Biochemist: What are the two sequences?

Structural biologist: The target is a YokE-like PH domain-containing protein from Pyramidobacter: MPVSKEVVREQLRKIGPYHKWFTGKERRALPKIIDEGEVIEFLTSGYDGKKNTVLVVATNRRFMVLDSGIVYGSDDRIFPYGKINSIRGERGIFFGKLRISTAGVSGDDVVISWVRKTDIARMISTVSKNIALAKGE

The starting design is a helical minibinder of 92 residues: MKSKMAKLMQEMKKEVEEIEKEIKKSGGEISEEIMKKLRKMVSKFEKEVSEAEKELDEGDPKDQSNLYLMTEVIKELPKFAASYYIKKLRKQ

Modelled complex:
Amino acid sequence: MPVSKEVVREQLRKIGPYHKWFTGKERRALPKIIDEGEVIEFLTSGYDGKKNTVLVVATNRRFMVLDSGIVYGSDDRIFPYGKINSIRGERGIFFGKLRISTAGVSGDDVVISWVRKTDIARMISTVSKNIALAKGE
Amino acid sequence: MKSKMAKLMQEMKKEVEEIEKEIKKSGGEISEEIMKKLRKMVSKFEKEVSEAEKELDEGDPKDQSNLYLMTEVIKELPKFAASYYIKKLRKQ
Repeated sequence: MPVSKEVVREQLRKIGPYHKWFTGKERRALPKIIDEGEVIEFLTSGYDGKKNTVLVVATNRRFMVLDSGIVYGSDDRIFPYGKINSIRGERGIFFGKLRISTAGVSGDDVVISWVRKTDIARMISTVSKNIALAKGE
Repeated sequence: MKSKMAKLMQEMKKEVEEIEKEIKKSGGEISEEIMKKLRKMVSKFEKEVSEAEKELDEGDPKDQSNLYLMTEVIKELPKFAASYYIKKLRKQ
């Protein structure tokens, strides 16, 4: 169910300037993807190797890895927190990396590289909190 | 068939990772040899990205996102090199 562009813009304003890595087409798709009442808590950009540039989004309901394909109807990169086993991160030499383990075969980990190092801790904290809430409830 | 931009991104990722591995083997120190490799890599990719940009007349959504990300990576790498050089001068 779509929300207005103004709702998403206000949510992104509250997050602040930390999503400095620009993925404009993916970000503009958010009103079509976010459900009414769903809140974007953090986002950042990165590179996943097979899907190229991605926007990584954590809401109060789910974790999403968006590329241009997801805008056109693919949702294999959208994970309710109950389906996430863990999230890990590294602050590398130049960039950070996020690794998300999902329910299923271990070879299906989602690995996002070239993430700004300053975004790693907040993404992990946000996602870990929501995983704990989903599984503790 | 991968696009030219997608192939360039894969090449750039491999070269960046190779330099990161060299820095880790050096205990996190960036030698003058590593600095030369880093600057050469940046110069190479600045040229290749600029050439690939000329082929974006139509604007494939994946190619635009890839161009923006590669441009940001190219901007960040010299900053690390400059920071290291300044620290080295101050320790002398």

Biochemist: Where do they meet?

Structural biologist: Mainly the binder's first and third helices lie against the target's Tyr47, Phe94, Phe95 and Trp114, and a loop bearing Asn52 and Thr53. Every structure and binding outcome here is computed rather than measured. Each step mutates the binder and is compared with the reference, the best design so far.

Biochemist: What happens with K13R and I23L, both in helix 1?

Structural biologist: Computed binding goes down sharply. Lys13 lies against the target's Tyr47 and Trp114, and Ile23 against its Ile93 and Phe94. The variant has no reliable pose, so either change could be responsible.

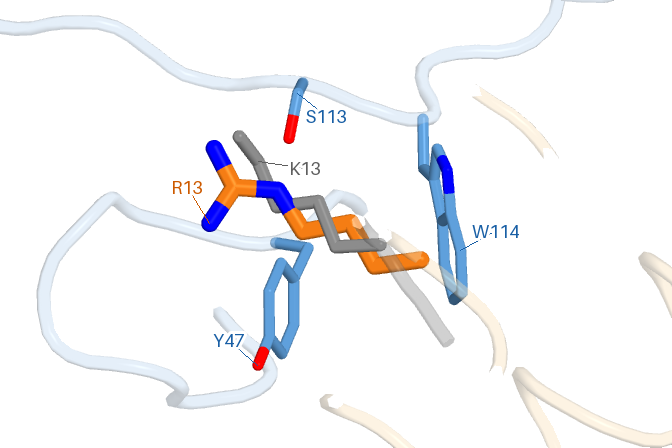
K13R, with the old side chain gray, the new one orange and the target's Tyr47, Ser113 and Trp114 blue. Dashes in these pictures mark polar contacts in a single prediction; the text follows the consensus of the predictions, so the two can differ.

Biochemist: And M12K, in the same helix?

Structural biologist: It is predicted to bind more weakly. Met12 rests on the target's Trp114. Lysine's contacts are uncertain, but a charged tip probably suits that ring less than methionine's nonpolar one.

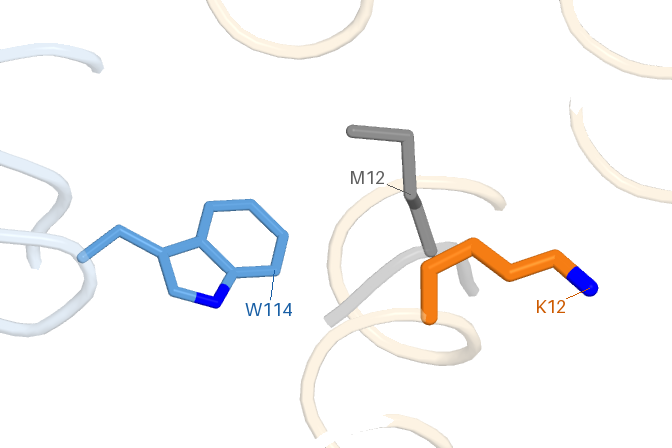
M12K beside the target's Trp114.

Biochemist: What about L38F in helix 2 with Q64M in helix 3?

Structural biologist: The pair is predicted to be damaging. Leu38 meets the target's Phe94, while Gln64 only grazes its Lys25. A ring might crowd Phe94, but without a dependable pose or separate variants, that is a guess.

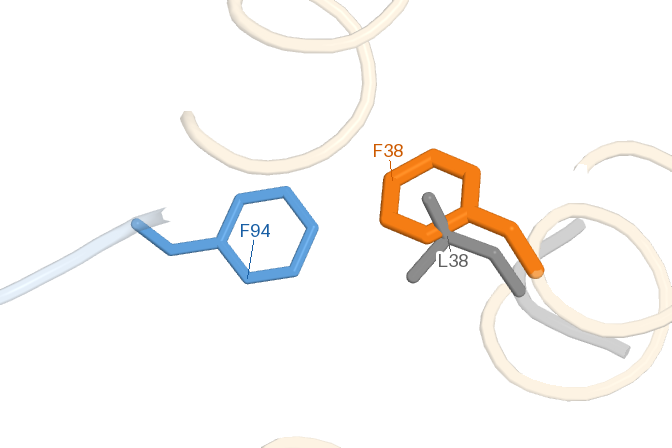
L38F beside the target's Phe94.

Biochemist: How does L69I, in helix 3, fare?

Structural biologist: It is predicted to bind much more weakly, with no clear placement. Leu69 nestles among the target's Tyr47, Thr53 and Trp114. Isoleucine is the same size but branches nearer the backbone, so shape seems to matter here.

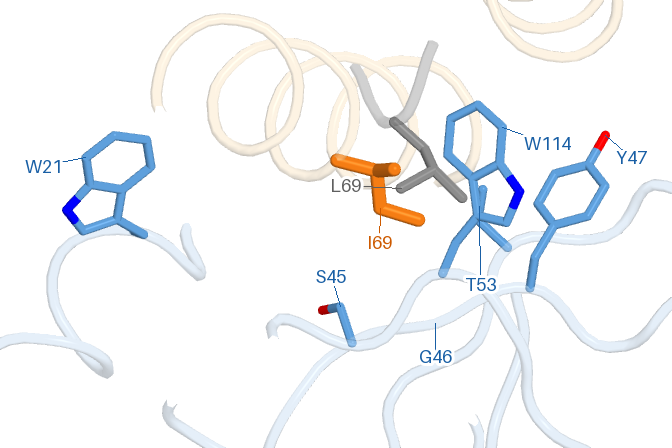
L69I among target residues including Tyr47, Thr53 and Trp114.

Biochemist: And V16L with N66Q?

Structural biologist: Computed binding goes down. Val16 just brushes the target's Phe94 and Trp114, while Asn66 touches its Asn52 and hydrogen-bonds to Thr53's side chain and backbone. A longer amide may miss those bonds, though the pose is unresolved and leucine could contribute.

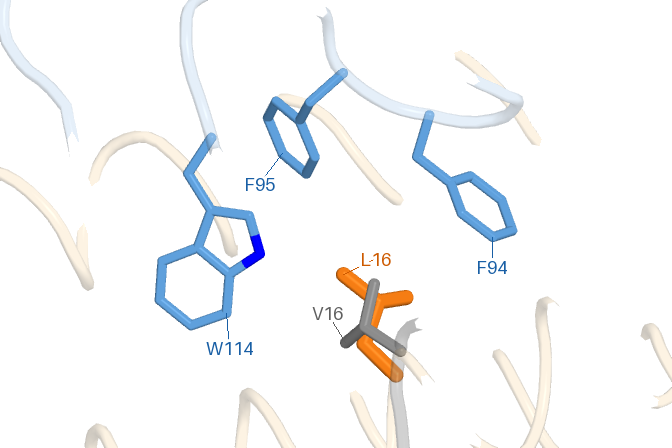
V16L near the target's Phe94, Phe95 and Trp114.

Biochemist: What do S65T and E76F do in helix 3?

Structural biologist: Together they are predicted to be severely damaging. Ser65 touches the target's Thr53 and hydrogen-bonds to it through its own backbone. Glu76 meets the target's Phe95 and forms a salt bridge with its Arg116. No convincing pose emerges; crowding by threonine or loss of that bridge could explain it.

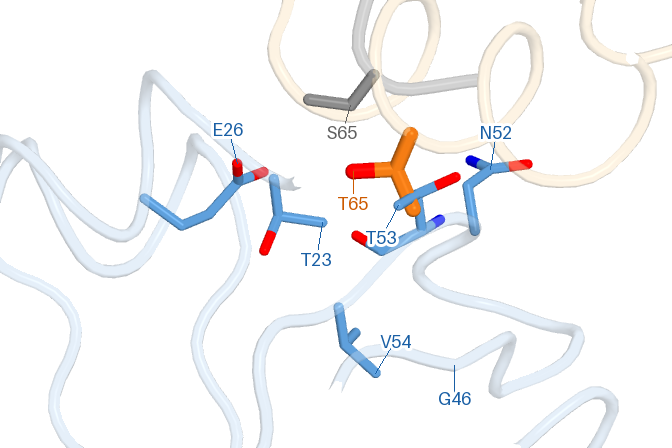
S65T, laid onto the reference pose, near the target's Glu26, Asn52 and Thr53.

Biochemist: How about N66Y with E72V?

Structural biologist: Computed binding drops steeply, and the placement becomes uncertain. Glu72 hardly reaches the target's Arg116, whereas tyrosine is unlikely to reproduce Asn66's bonds to its Thr53. I suspect position 66, although neither mutation there appears alone.

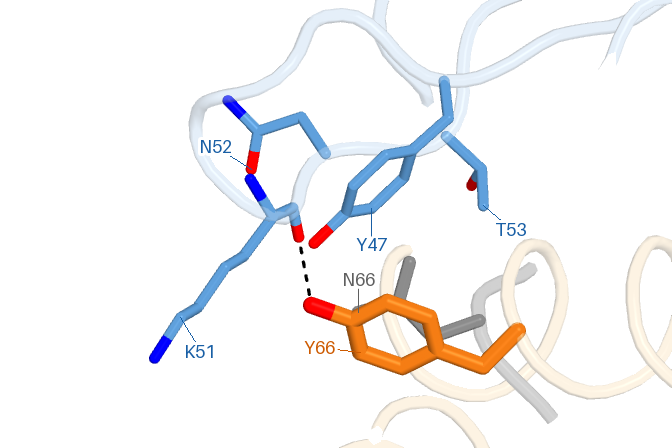
N66Y near the target's Tyr47, Lys51, Asn52 and Thr53.

Biochemist: And glycines in helices 1 and 3, Q10G and V73G?

Structural biologist: That variant is predicted to bind far more weakly. Gln10 skims the target's Tyr47 and Gly49, and Val73 sits against its Phe95 and Trp114. There is no trustworthy pose, but glycine removes side-chain packing and tends to destabilize helices.

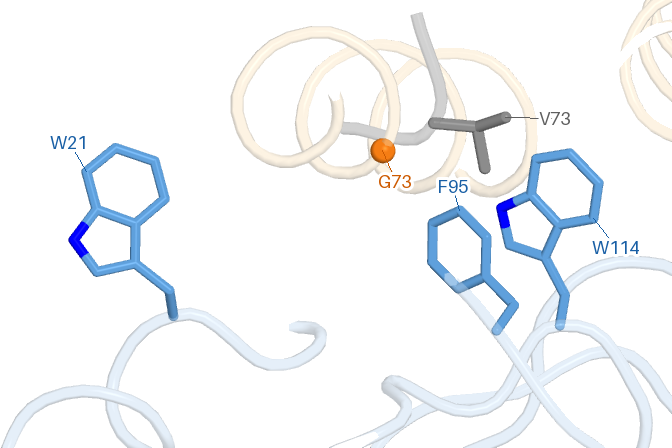
V73G near the target's Trp21, Phe95 and Trp114.

Biochemist: What comes of E17M, in helix 1?

Structural biologist: It is predicted to be very damaging, leaving no firm pose. Glu17 only just reaches the target's Lys97, so contacts don't explain so large an effect. Attraction between opposite charges may matter even at a distance.

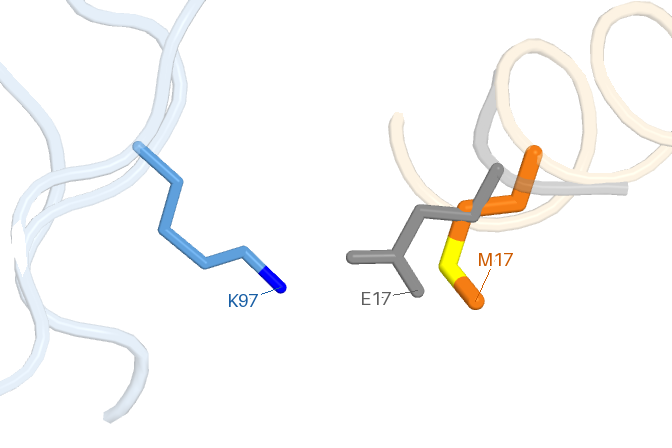
E17M near the target's Lys97.

Biochemist: And Y68I with V73F?

Structural biologist: Computed binding falls a long way. Tyr68 leans on the target's Phe22, and Val73 on its Phe95 and Trp114. The variant cannot be placed reliably. Perhaps position 73 needs a modest side chain, but both mutations there come with a second change.

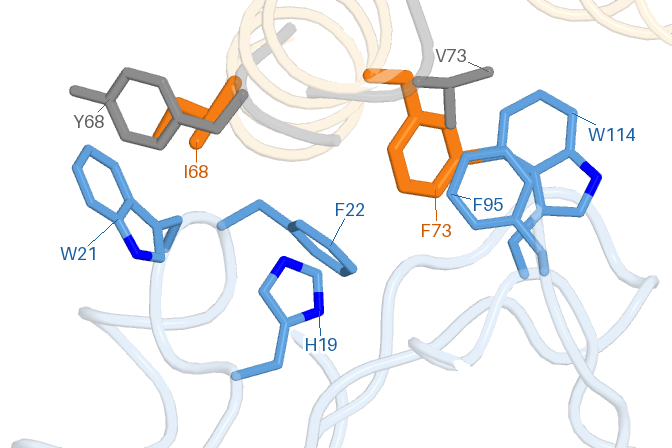
V73F and Y68I near the target's Trp21, Phe22, Phe95 and Trp114.

Biochemist: What about F80V, in helix 3?

Structural biologist: It is predicted to bind more tightly and becomes the reference. Phe80 touches the target's Phe94 and Lys117; valine keeps only Phe94. Elsewhere, the binder's Ala6 gains contact with the target's Lys51, and Gln10 gains hydrogen bonds to its Tyr47 and the Lys50 backbone. A smaller side chain may let the whole binder settle better.

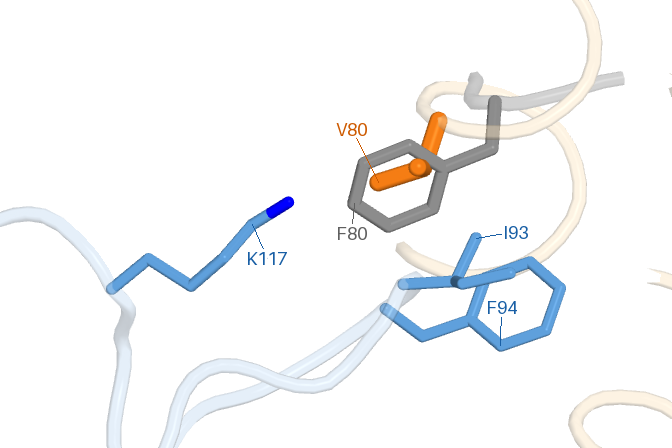
F80V near the target's Ile93, Phe94 and Lys117.

Biochemist: How does E20K, in helix 1, turn out?

Structural biologist: Computed binding goes down heavily. Glu20 touches the target's Phe94 and hydrogen-bonds to its backbone. Lysine cannot accept a hydrogen bond, which may be the cause, though its own position is uncertain.

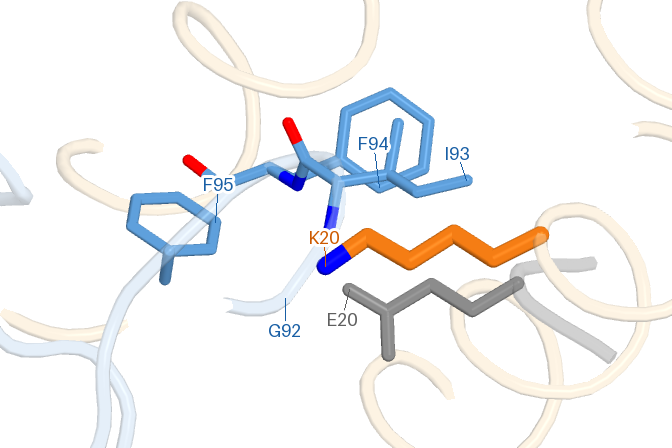
E20K, laid onto the reference pose, near the target's Ile93, Phe94 and Phe95.

Biochemist: And K2M, near the N-terminus, with K13H?

Structural biologist: The pair is predicted to be advantageous, and both are carried forward. Lys2 has no lasting contact, whereas Met2 reaches the target's Lys51. His13 keeps Lys13's packing on the target's Tyr47 and Trp114, hydrogen-bonds to its Ser113, and removes a positive charge near its Lys97. Contact with the target's Gly49 goes, as does Gln10's bond to Tyr47. Either mutation could supply the gain.

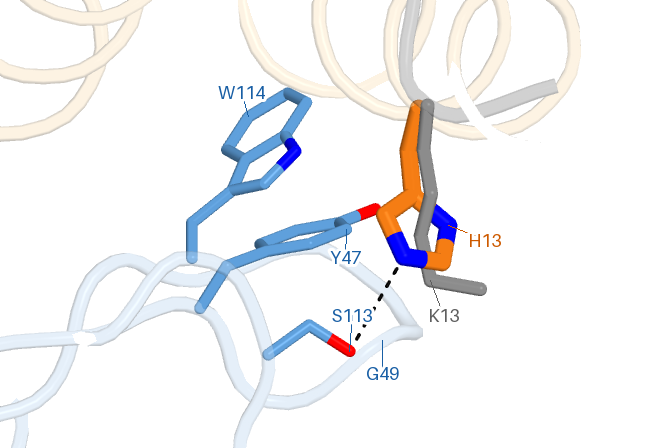
K13H near the target's Tyr47, Gly49, Ser113 and Trp114.

Biochemist: What do K62A and E76T do in helix 3?

Structural biologist: Computed binding goes up, making this the reference. Lys62 touches the target's Ser68 and Gly69; alanine touches its Ser68 and Asn52. Thr76 retains Glu76's contact with the target's Phe95. The binder's Met9 and Val16 now reach the target's Asn52 and Trp114, respectively, and Gln10 bonds to its Gly49 backbone. Glu20's bond to Phe94 disappears, as do the binder's Pro61 and Leu69 contacts with the target's Lys25 and Tyr47. Shorter side chains may allow a better fit, but their effects cannot be separated.

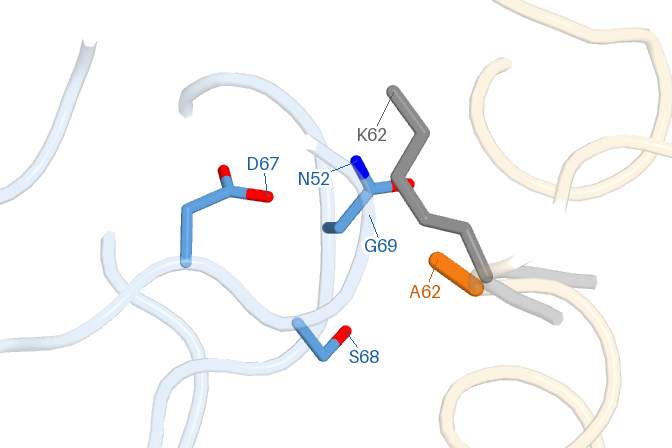
K62A near the target's Asn52, Asp67, Ser68 and Gly69.

Biochemist: And K24Q, in helix 1?

Structural biologist: It is predicted to be tolerated, with essentially no change, so the reference stays. Neither side chain makes a persistent contact with the target.

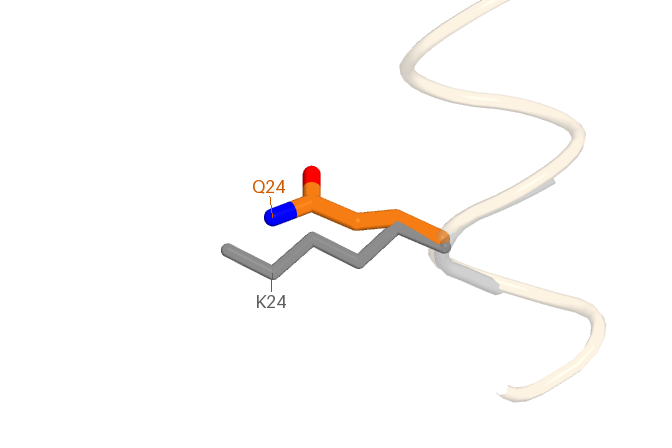
K24Q, with no target residue close enough to draw.

Biochemist: What about E20R with Y68H?

Structural biologist: Computed binding holds about level, and neither is kept. Arg20 gives up Glu20's contact with the target's Phe94 and approaches its like-charged Lys97. Tyr68 by now rests on the target's Lys20 and Trp21, while histidine merely grazes Trp21. These losses don't explain the unchanged result. Unlike with E20K, though, Glu20's hydrogen bond is already absent, so there may be less to lose.

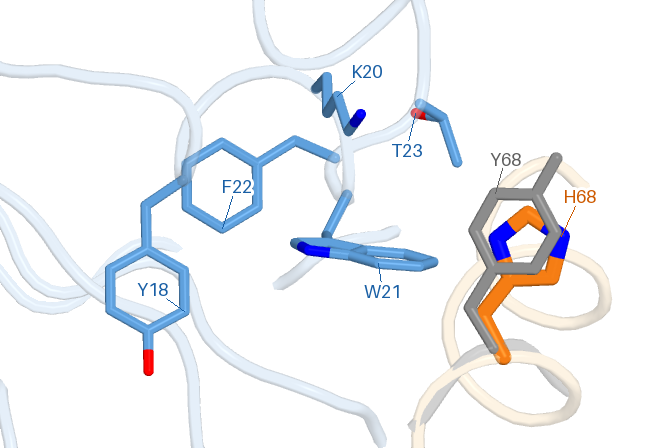
Y68H near target residues including Lys20, Trp21 and Phe22.

Biochemist: Which design is best overall?

Structural biologist: The one carrying K2M, K13H, K62A, E76T and F80V, predicted to bind far more tightly than the start: MMSKMAKLMQEMHKEVEEIEKEIKKSGGEISEEIMKKLRKMVSKFEKEVSEAEKELDEGDPADQSNLYLMTEVIKTLPKVAASYYIKKLRKQ

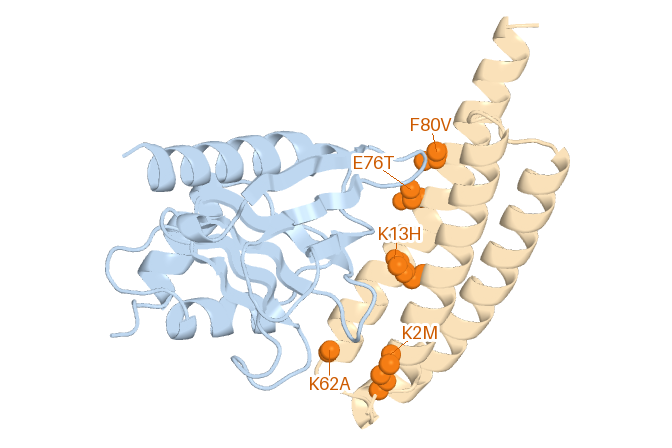
The final complex, with the target pale blue, the binder pale orange and side chains that differ from the start as orange spheres.

Biochemist: So what does this target want from a binder?

Structural biologist: The predictions favor well-fitted, largely nonpolar side chains over its aromatic rings. The binder's Met9, Met12, Val16, Leu69 and Val73 gather on the target's Trp114, while Ile23, Leu38, Leu77 and Val80 cover its Phe94. Polar groups complete the modelled interface: the binder's Ser65 and Asn66 bond to the target's Thr53, Gln10 to its Gly49 backbone and His13 to its Ser113, while Glu17 forms a salt bridge with its Lys97.

They also favor valine over phenylalanine at binder position 80 and, as pairs, methionine at 2 with histidine at 13, and alanine at 62 with threonine at 76. They argue against lysine at 12, isoleucine at 69, methionine at 17, and lysine at 20 while glutamate there holds its hydrogen bond. Less certainly, because those mutations come paired, they discourage enlarging Asn66 or swapping Val73 for something much smaller or larger.